Client: How can one antibody satisfy a surface that mixes acidic and basic side chains with exposed hydrophobic ones? The target is a resolvase/invertase-type recombinase catalytic domain-containing protein from Pseudomonadota.

Target sequence: MNGQRMGLRSGQHLEPNAERQLDSVTLDRTFTDKASGKDAKRPQLDALLSFVRSGDTVVVHSMDRLARNLDDLRHIVRSLTQRGVRIEFAKECLTFTG

Starting antibody Fv: VH: EVQLQQSGAELVKPGASVKLSCTASGFTDNSYYIHWVKQRPEQGLEWIGRINIRYGVTKYDPKFQGKATITADTSSNAAYLQLSSLTSEDTAVYFCARDYHVMDYWGQGTLVTVSS VL: DIVLTQSPASLAVSLGQRATISCRASESFRLLRLDLLHWYQQKPGQPPKLLIYRASELHSGIPTRFSGSGSRTDFTLTINPVEADDVATYYCQQGGDYIDAFGGGTKLEIK

Predicted structure:
């Protein structure tokens, strides 16, 4: 089954690192959030979460781009994998499945 | 301008098949899903299924398996709904909708009338 | 499979008054903190039109007199004040995976 591969990038609007996240990864769609010093603004993560379907893969550069702490990370990963969405962390070379 | 253009009305006989089209224009990204939705006269909306436009991966409501076949042509940004073994219960308006995170763009609908 | 039950099936409201439409899910389909419940307006002879997405987000171009609330299994569409242009059928819809189900619809009329 060929699901879509979606990249999630995060970083400040003007930071070059956000634009270069996942440059070498083949992706069908990319969601990029501006870096925030506050928790409230992740509209592209929300859009990605609204879009993904079972069989899709979410690709993130590193775990710290997805969550600020381990508890949040676990919650996000579990929520996606319970729905049959695969998650890949490029830097850590880790893949989580359901 | 972003649009979903659906094919014209169909008048068909029972037992026949029909193939409806939905062509997307004005989108530069084809990673979205196309959904097909049925509405019988004076009735509510029934989800038929969806297709991943880029890879052709489908999902159907079990009620429509065997009745409906959804396909796509990535190069033309078109999705198709084929309905087989038509009966009077298939008389309805059929809508397509684009899902980029929610069904935010809808086609105008195609009326299919099944009549002897 | 998730069943969405809308109530009431039809509603008559005076111009300028408040209309409240309910959508109840047979079980929660929440993803993280997101309730992937969407609201659509459909006028006769027209396709559905998106009003509210993710329970409470107002779609671009929709008047602020439309609002959505609720979470988990209980959701509400509120129209306040009701205007003549609001005569339509309103549908809730579950987004996300598997079957993208619609509620049965609620017809709004002006009395």
């Amino acid at each position: 089954m060929n699901g879509q591969r979606m990249g999630l990038r995060s970083g400040q609007h003007l930071e070059p690192n956000a634009e270069r996240q996942l440059d070498s990864v083949t992706l069908d769609r990319t969601f990029t959030d501006k870096a925030s010093g506050k928790d409230a603004k992740r509209p592209q993560l929300d859009a990605l979460l609204s879009f993904v379907r079972s069989g899709d893969t979410v690709v993130v550069h590193s775990m710290d781009r997805l969550a600020r702490n381990l508890d949040d990370l676990r919650h996000i990963v579990r929520s996606l994998t319970q729905r049959g969405v695969r998650i890949e962390f490029a830097k850590e070379c880790l893949t989580f499945t359901g | 301008e972003v649009q979903l253009q659906q094919s014209g009305a169909e008048l068909v006989k029972p037992g026949a098949s029909v193939k409806l089209s939905c062509t997307a224009s004005g989108f530069t990204d084809n990673s979205y899903y196309i959904h097909w939705v049925k509405q019988r006269p004076e009735q509510g909306l029934e989800w038929i299924g969806r297709i991943n436009i880029r890879y052709g991966v489908t999902k159907y409501d079990p009620k429509f398996q065997g009745k409906a076949t959804i396909t796509a042509d990535t190069s033309s940004n078109a999705a198709y709904l084929q309905l087989s073994s038509l009966t009077s219960e298939d008389t309805a308006v059929y809508f397509c909708a684009r899902d980029y995170h929610v069904m935010d763009y809808w086609g105008q609908g195609t009326l299919v009338t099944v009549s002897s | 499979d998730i069943v969405l039950t809308q109530s009431p099936a039809s509603l008559a409201v005076s111009l300028g008054q408040r209309a409240t439409i309910s959508c109840r899910a047979s079980e929660s389909f929440r993803l993280l903190r997101l309730d992937l419940l969407h609201w659509y307006q459909q006028k006769p002879g027209q396709p559905p039109k998106l009003l509210i997405y993710r329970a409470s987000e107002l779609h671009s171009g929709i008047p602020t007199r439309f609002s959505g609330s609720g979470s988990r299994t209980d959701f509400t569409l509120t129209i306040n004040p009701v205007e003549a242009d609001d005569v339509a059928t309103y549908y809730c819809q579950q987004g996300g995976d598997y079957i993208d189900a619609f509620g049965g619809g609620t017809k709004l009329e002006i009395k």

Consultant: Charges need partners, and nonpolar patches need cover. All structures and binding effects here are computed, with none tested experimentally. Numbering is sequential along each chain; HC and LC mark the antibody's heavy and light chains, and unmarked residues are the target's.

Client: Trial 1 makes HC p.Tyr100Asn with LC p.Arg33Thr, p.Gly96Thr and p.Asp100Gln. HC Tyr100 holds Arg29; LC Gly96 hydrogen-bonds to Arg53, which LC Asp100 grazes.

Consultant: It ranks far worse. No reliable complex emerges, so the cause is unclear.

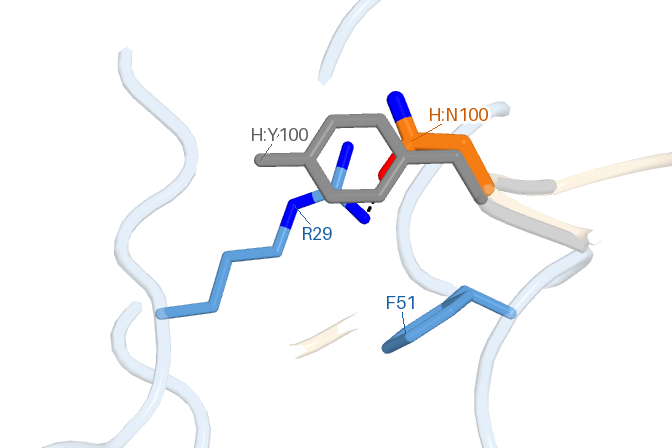
HC p.Tyr100Asn near Arg29 and Phe51, with the old side chain gray, the new orange and target residues blue. These views use one predicted model apiece and draw its polar contacts as dashes; the text goes by what most predictions agree on, which may be fewer bonds.

Client: Trial 2 combines HC p.Asp29Trp and p.Asp99Glu with LC p.Phe29Trp. HC Asp99 salt-bridges Arg53, and LC Phe29's backbone bonds to Arg83.

Consultant: Predicted affinity is much lower, and the placement is uncertain. Either tryptophan may crowd its loop, or glutamate may overreach.

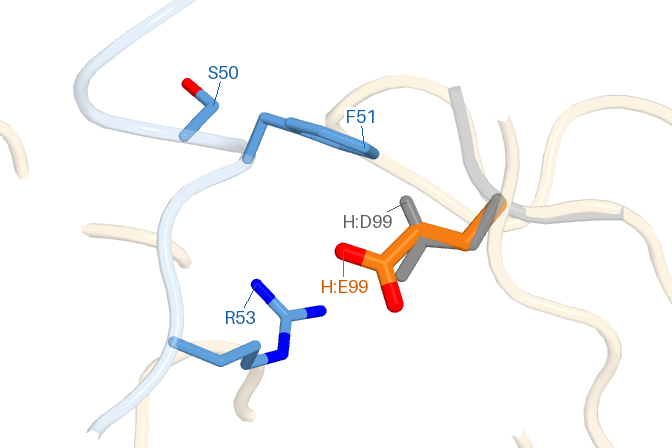
HC p.Asp99Glu, overlaid on the earlier pose, near Phe51 and Arg53.

Client: Trial 3 tries HC p.Tyr55Arg and p.Tyr100Glu with LC p.Leu31Val. The tyrosines contact Gln4 and Asp28, and Arg29, respectively; the leucine touches Leu49, Ser79 and Arg83.

Consultant: It ranks about level. HC Arg55 pairs with Asp28 and HC Glu100 with Arg29, but lost light-chain contacts with Ser79 and Arg83 may offset that.

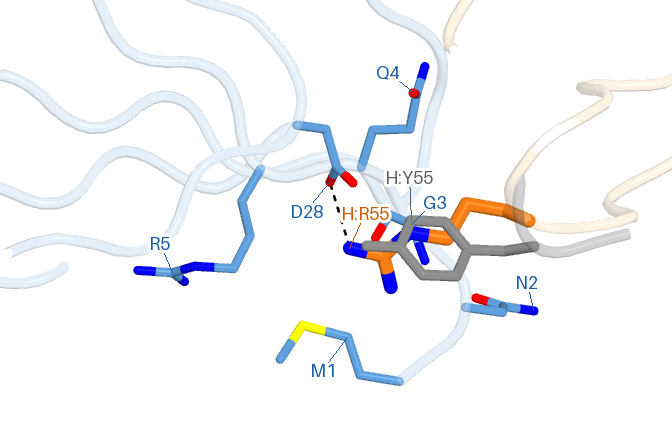
HC p.Tyr55Arg near Gly3, Gln4 and Asp28.

Client: Trial 4 joins HC p.Tyr55Arg to p.Ser31Gly and p.Asn52Ser. All three original residues contact Gln4.

Consultant: This is predicted to improve binding and becomes the baseline. HC Arg55 salt-bridges Asp28, HC Tyr33 hydrogen-bonds to Gln4, and LC Asp100 pairs with Arg53. Smaller neighbors may let the loops settle, though credit is shared.

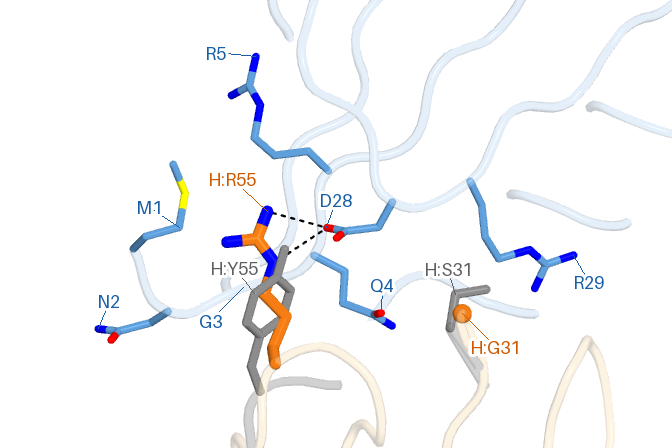
HC p.Tyr55Arg and p.Ser31Gly near Gln4, Asp28 and Arg29.

Client: Trial 5 makes HC p.Arg54His, p.Arg55Glu and p.Asp99Tyr, plus LC p.Leu36Tyr. The arginines pair with Asp28, the aspartate with Arg53, and the leucine rests on Ser50.

Consultant: It comes out far behind in the prediction, without a dependable pose. Removing three salt bridges and facing Asp28 with an acid plausibly explains that.

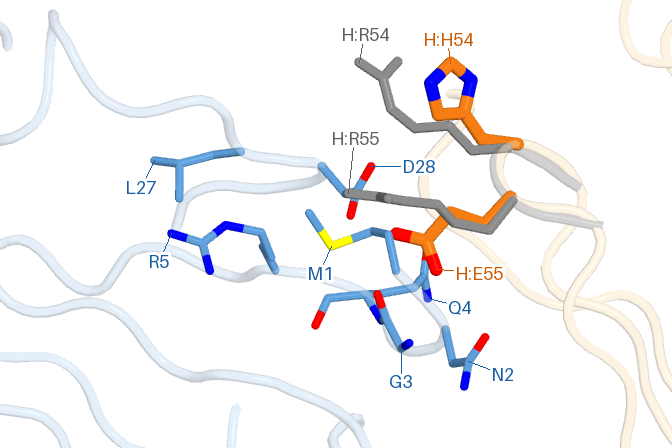
HC p.Arg54His and p.Arg55Glu, overlaid on the earlier pose, near Gln4 and Asp28.

Client: Trial 6 has HC p.Arg54Gly with LC p.Leu31Val and p.Ile99Pro. The arginine bridges to Asp28; the leucine covers Leu49, Ser79, Leu80 and Arg83.

Consultant: Predicted affinity is lower. Glycine contacts nothing, valine keeps only Leu49 and Arg83, and two backbone bonds to Arg83 disappear. These losses may add up.

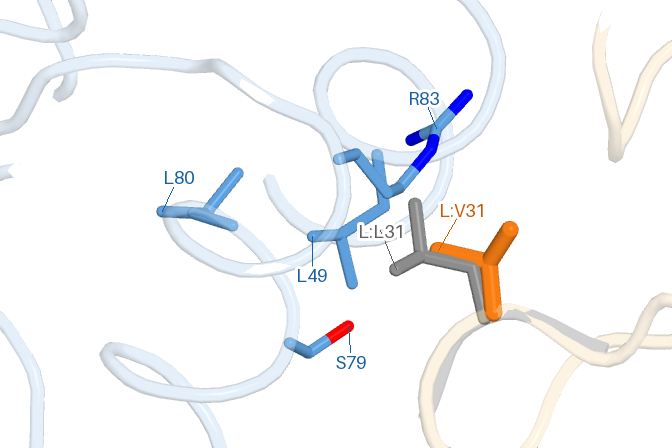
LC p.Leu31Val near Leu49, Ser79, Leu80 and Arg83.

Client: Trial 7 introduces HC p.Gly31Arg, p.Arg55Thr and p.Tyr100Glu, plus LC p.Asp97Asn. HC Arg55 pairs with Asp28 and HC Tyr100 holds Arg29; the others make glancing contacts.

Consultant: It is expected to reduce affinity sharply. HC Glu100 pairs with Arg29, but HC Thr55 cannot salt-bridge Asp28, and HC Arg31 lies against Arg29, probably unfavorably.

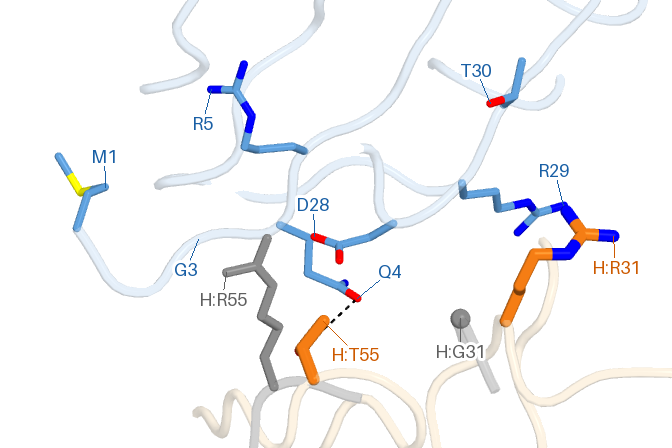
HC p.Arg55Thr and p.Gly31Arg near Gln4, Asp28 and Arg29.

Client: Trial 8 is HC p.Arg50Trp with LC p.Arg30Glu and p.Asp97Gln. HC Arg50 abuts the like-charged Arg53, LC Arg30's backbone bonds to Arg83, and LC Asp97 skims both.

Consultant: Predicted binding barely changes. Tryptophan lies against Arg53 and glutamine bonds to Arg83's backbone, but LC Asp100 loses its salt bridge, perhaps canceling any benefit.

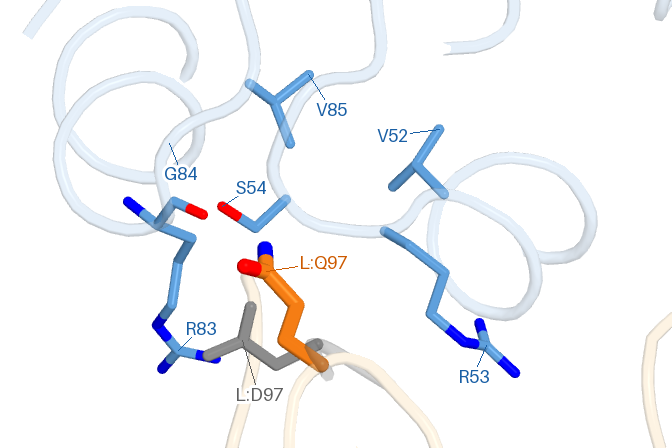
LC p.Asp97Gln near Arg53, Ser54 and Arg83.

Client: Trial 9 makes HC p.Tyr32Leu, p.Tyr33Ile, p.Ser52Asn and p.Asp99Ala. HC Tyr33 bonds to Gln4 and Asp56 while covering Phe51 and Arg53, the partner of HC Asp99.

Consultant: It ranks much worse, with no trustworthy arrangement. Isoleucine and alanine cannot supply those polar interactions, a likely cost.

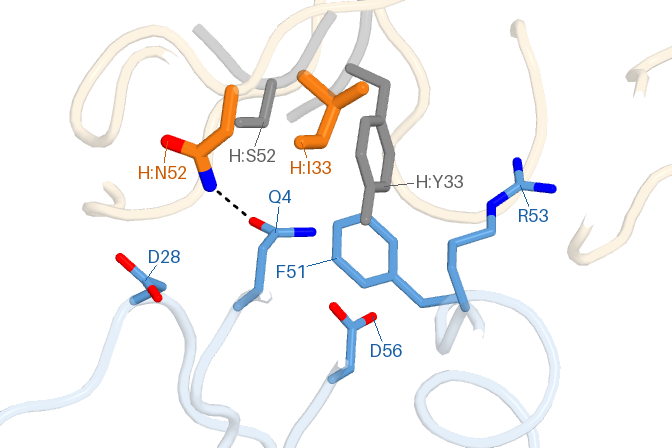
HC p.Tyr33Ile and p.Ser52Asn near Gln4, Phe51, Arg53 and Asp56.

Client: Trial 10 combines HC p.Arg54Ser and p.Val57Asn with LC p.Leu31Asp and p.Ile99Thr. The first three positions contact Asp28, Asn2 and the Leu49 patch, respectively.

Consultant: This is predicted to impair binding. Serine hydrogen-bonds to Gln4 and Asp28, and aspartate pairs with Arg83, apparently too little to replace the lost packing, salt bridge and backbone bonds to Arg83.

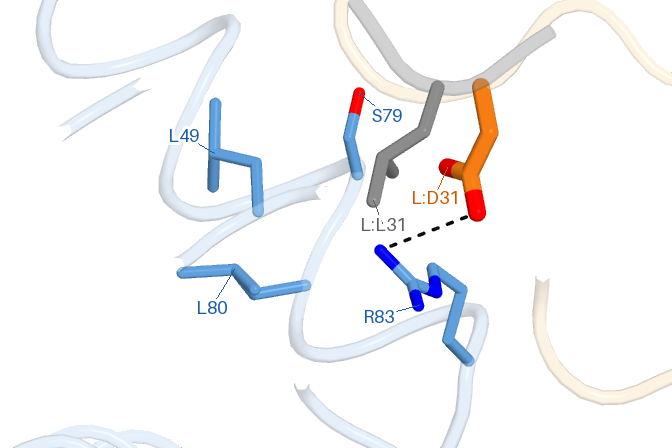
LC p.Leu31Asp near Leu49, Leu80 and Arg83.

Client: Trial 11 is HC p.Asn30Thr alone, at a position without lasting target contact.

Consultant: The ranking is essentially unchanged. Threonine also stays clear of the target.

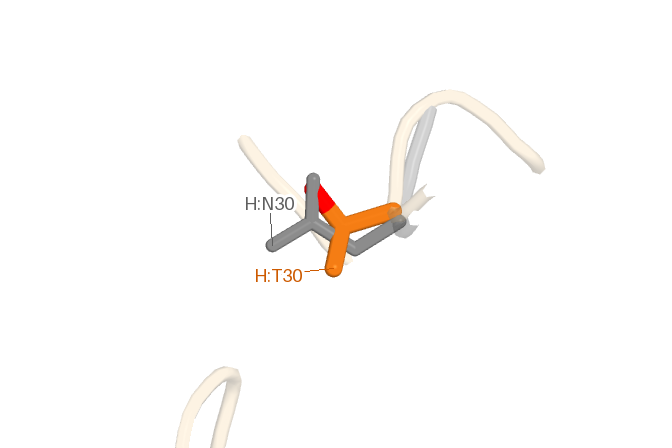
HC p.Asn30Thr, with no target residue close enough to draw.

Client: Trial 12 tries HC p.Gly31Asn, p.Tyr32Phe, p.Ser52Asn and p.Met103Leu. Only the serine makes firm contact, with Gln4.

Consultant: It comes out even in the prediction. HC Asn31 bonds to Gln4 and Asp28's backbone while HC Tyr33 releases Gln4, seemingly a trade.

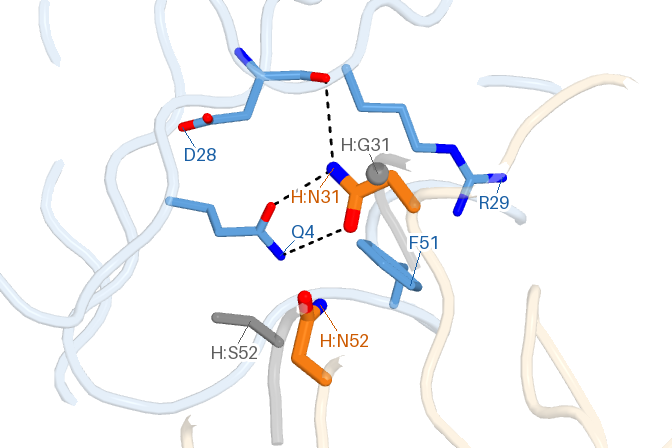
HC p.Gly31Asn and p.Ser52Asn near Gln4, Asp28 and Phe51.

Client: Trial 13 makes HC p.Arg55Ala and p.Asp99Ile with LC p.Arg30His. These positions engage Asp28, Arg53 and Arg83, respectively.

Consultant: Predicted affinity is far lower, and the docking is unresolved. Losing two salt bridges is the likely reason.

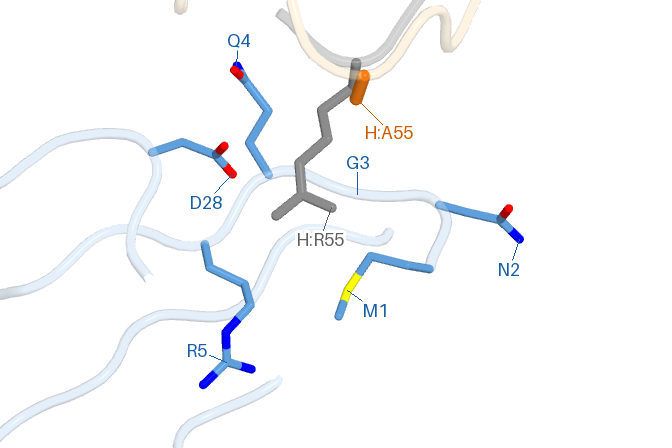
HC p.Arg55Ala, overlaid on the earlier pose, near Gln4 and Asp28.

Client: Trial 14 joins HC p.Arg54Ser to LC p.Leu31Val, p.Arg33Gly and p.Gly95Thr. The first two positions hold Asp28 and the Leu49 patch; the others lack steady partners.

Consultant: It ranks worse. Serine hydrogen-bonds without charge pairing, valine retains only Arg83, and HC Arg55 approaches the like-charged Arg5. Each could contribute.

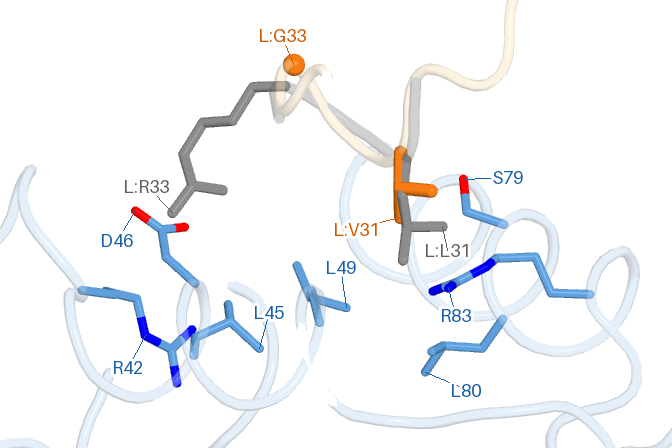
LC p.Leu31Val and p.Arg33Gly near Asp46, Leu49 and Arg83.

Client: Trial 15 has HC p.Asn30Thr and p.Val57Asn with LC p.Leu31Val and p.Gly95Thr. HC Val57 touches Asn2, and LC Leu31 the Leu49 patch.

Consultant: It is expected to enhance affinity, and all four join the baseline. HC Asn57 meets Met1 and Gly3, and LC Val31 keeps Leu49 and Arg83. Backbone bonds to Arg83 give way to bonds from LC Leu32 to Ser79 and LC Tyr98 to Gln82. Unlike trial 14, this retains HC Arg54 and the Leu49 contact, which may matter.

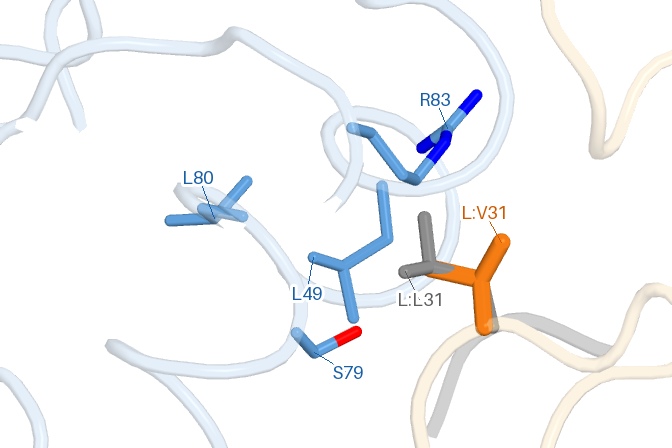
LC p.Leu31Val near Leu49, Ser79 and Arg83.

Client: Trial 16 makes LC p.Leu34Val, p.Arg54Tyr and p.Tyr98Met. The leucine touches Asp46 and Leu49, the arginine Asp46 and Ser50, and the tyrosine Ser54, Gln82 and Arg83.

Consultant: It falls behind in the prediction. Valine misses Leu49, the new tyrosine touches Ser50 without hydrogen-bonding, and methionine finds no partner, suggesting a thinner interface.

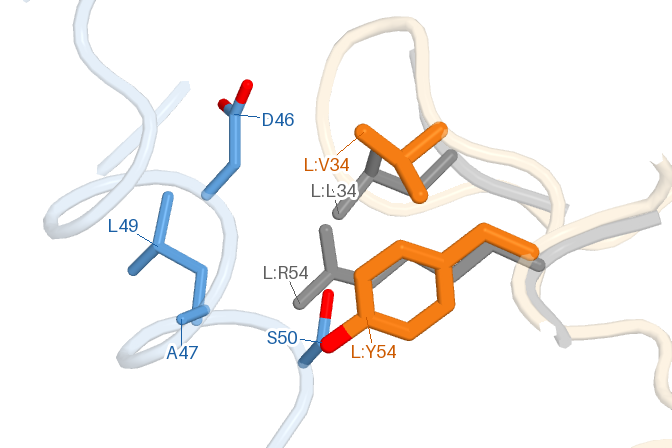
LC p.Leu34Val and p.Arg54Tyr near Asp46, Leu49 and Ser50.

Client: Trial 17 is HC p.Val102Pro alone. This CDR-H3 valine has no persistent target contact.

Consultant: Predicted affinity is higher, making this the baseline. Proline also stays off the target, but HC Tyr100 gains Phe51, HC His101 gains Ser50, and HC Gly31's backbone bonds to Gln4. Proline probably stiffens the loop in a useful shape.

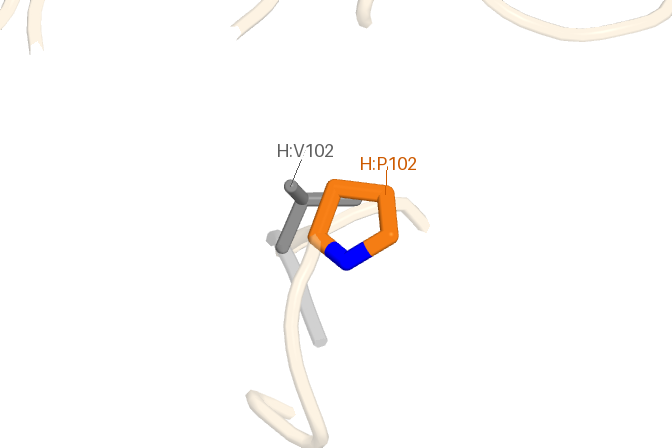
HC p.Val102Pro, with no target residue near enough to show.

Client: Trial 18 combines HC p.Tyr33Lys and p.Arg54Tyr with LC p.Leu32Arg. The tyrosine spans Gln4, Phe51, Arg53 and Asp56; the arginine pairs with Asp28; the leucine covers Leu49, His75 and Ile76.

Consultant: It ranks about the same. HC Lys33 salt-bridges Asp56, and LC Arg32 reaches Asp46 and Asp72 while keeping the packing, possibly compensating for HC Tyr54 losing Asp28.

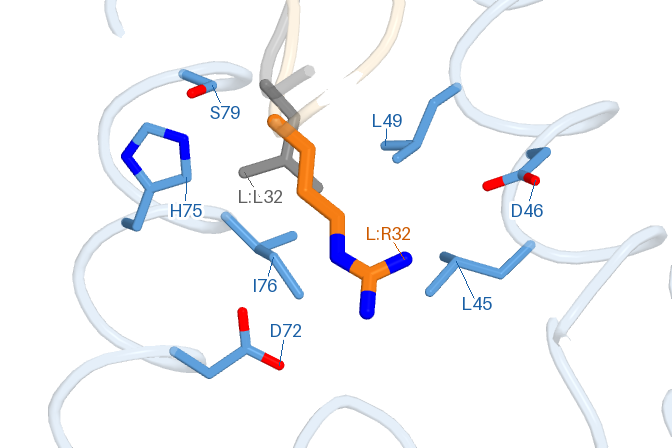
LC p.Leu32Arg near Asp46, Leu49, Asp72 and His75.

Client: Which design is best overall?

Consultant: The one from trial 17, which ranks far better than the start and has a confidently modeled interface. It carries HC p.Asn30Thr, p.Ser31Gly, p.Asn52Ser, p.Tyr55Arg, p.Val57Asn and p.Val102Pro, with LC p.Leu31Val and p.Gly95Thr.

Final sequence: VH: EVQLQQSGAELVKPGASVKLSCTASGFTDTGYYIHWVKQRPEQGLEWIGRISIRRGNTKYDPKFQGKATITADTSSNAAYLQLSSLTSEDTAVYFCARDYHPMDYWGQGTLVTVSS VL: DIVLTQSPASLAVSLGQRATISCRASESFRVLRLDLLHWYQQKPGQPPKLLIYRASELHSGIPTRFSGSGSRTDFTLTINPVEADDVATYYCQQTGDYIDAFGGGTKLEIK

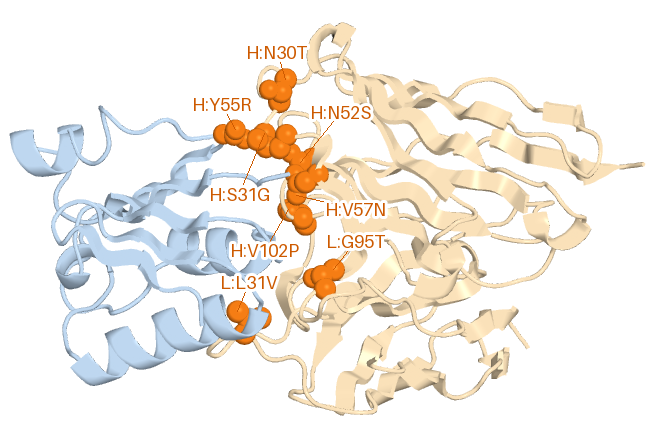
The final complex, target pale blue and binder pale orange, with changed side chains as orange spheres.

Client: So what does this target want?

Consultant: The predictions favor arginines at HC positions 54 and 55 facing Asp28, and aspartates at HC 99 and LC 100 facing Arg53. Tyrosines at HC 33 and 100 cover Phe51 while offering hydrogen bonds, and small residues suit HC 31 and 52. Around Leu49, the models favor nonpolar packing from LC 31, 32 and 34, with LC Arg54 bonding to Ser50. Proline at HC 102, the only isolated gain, seems to help through loop shape.

They disfavor replacing HC Asp99, since every such variant loses a reliable pose, and stripping positive charge opposite Asp28 without compensation. Those warnings rest on combined substitutions. Extra salt bridges alone do not ensure higher predicted affinity, especially when other contacts are given up.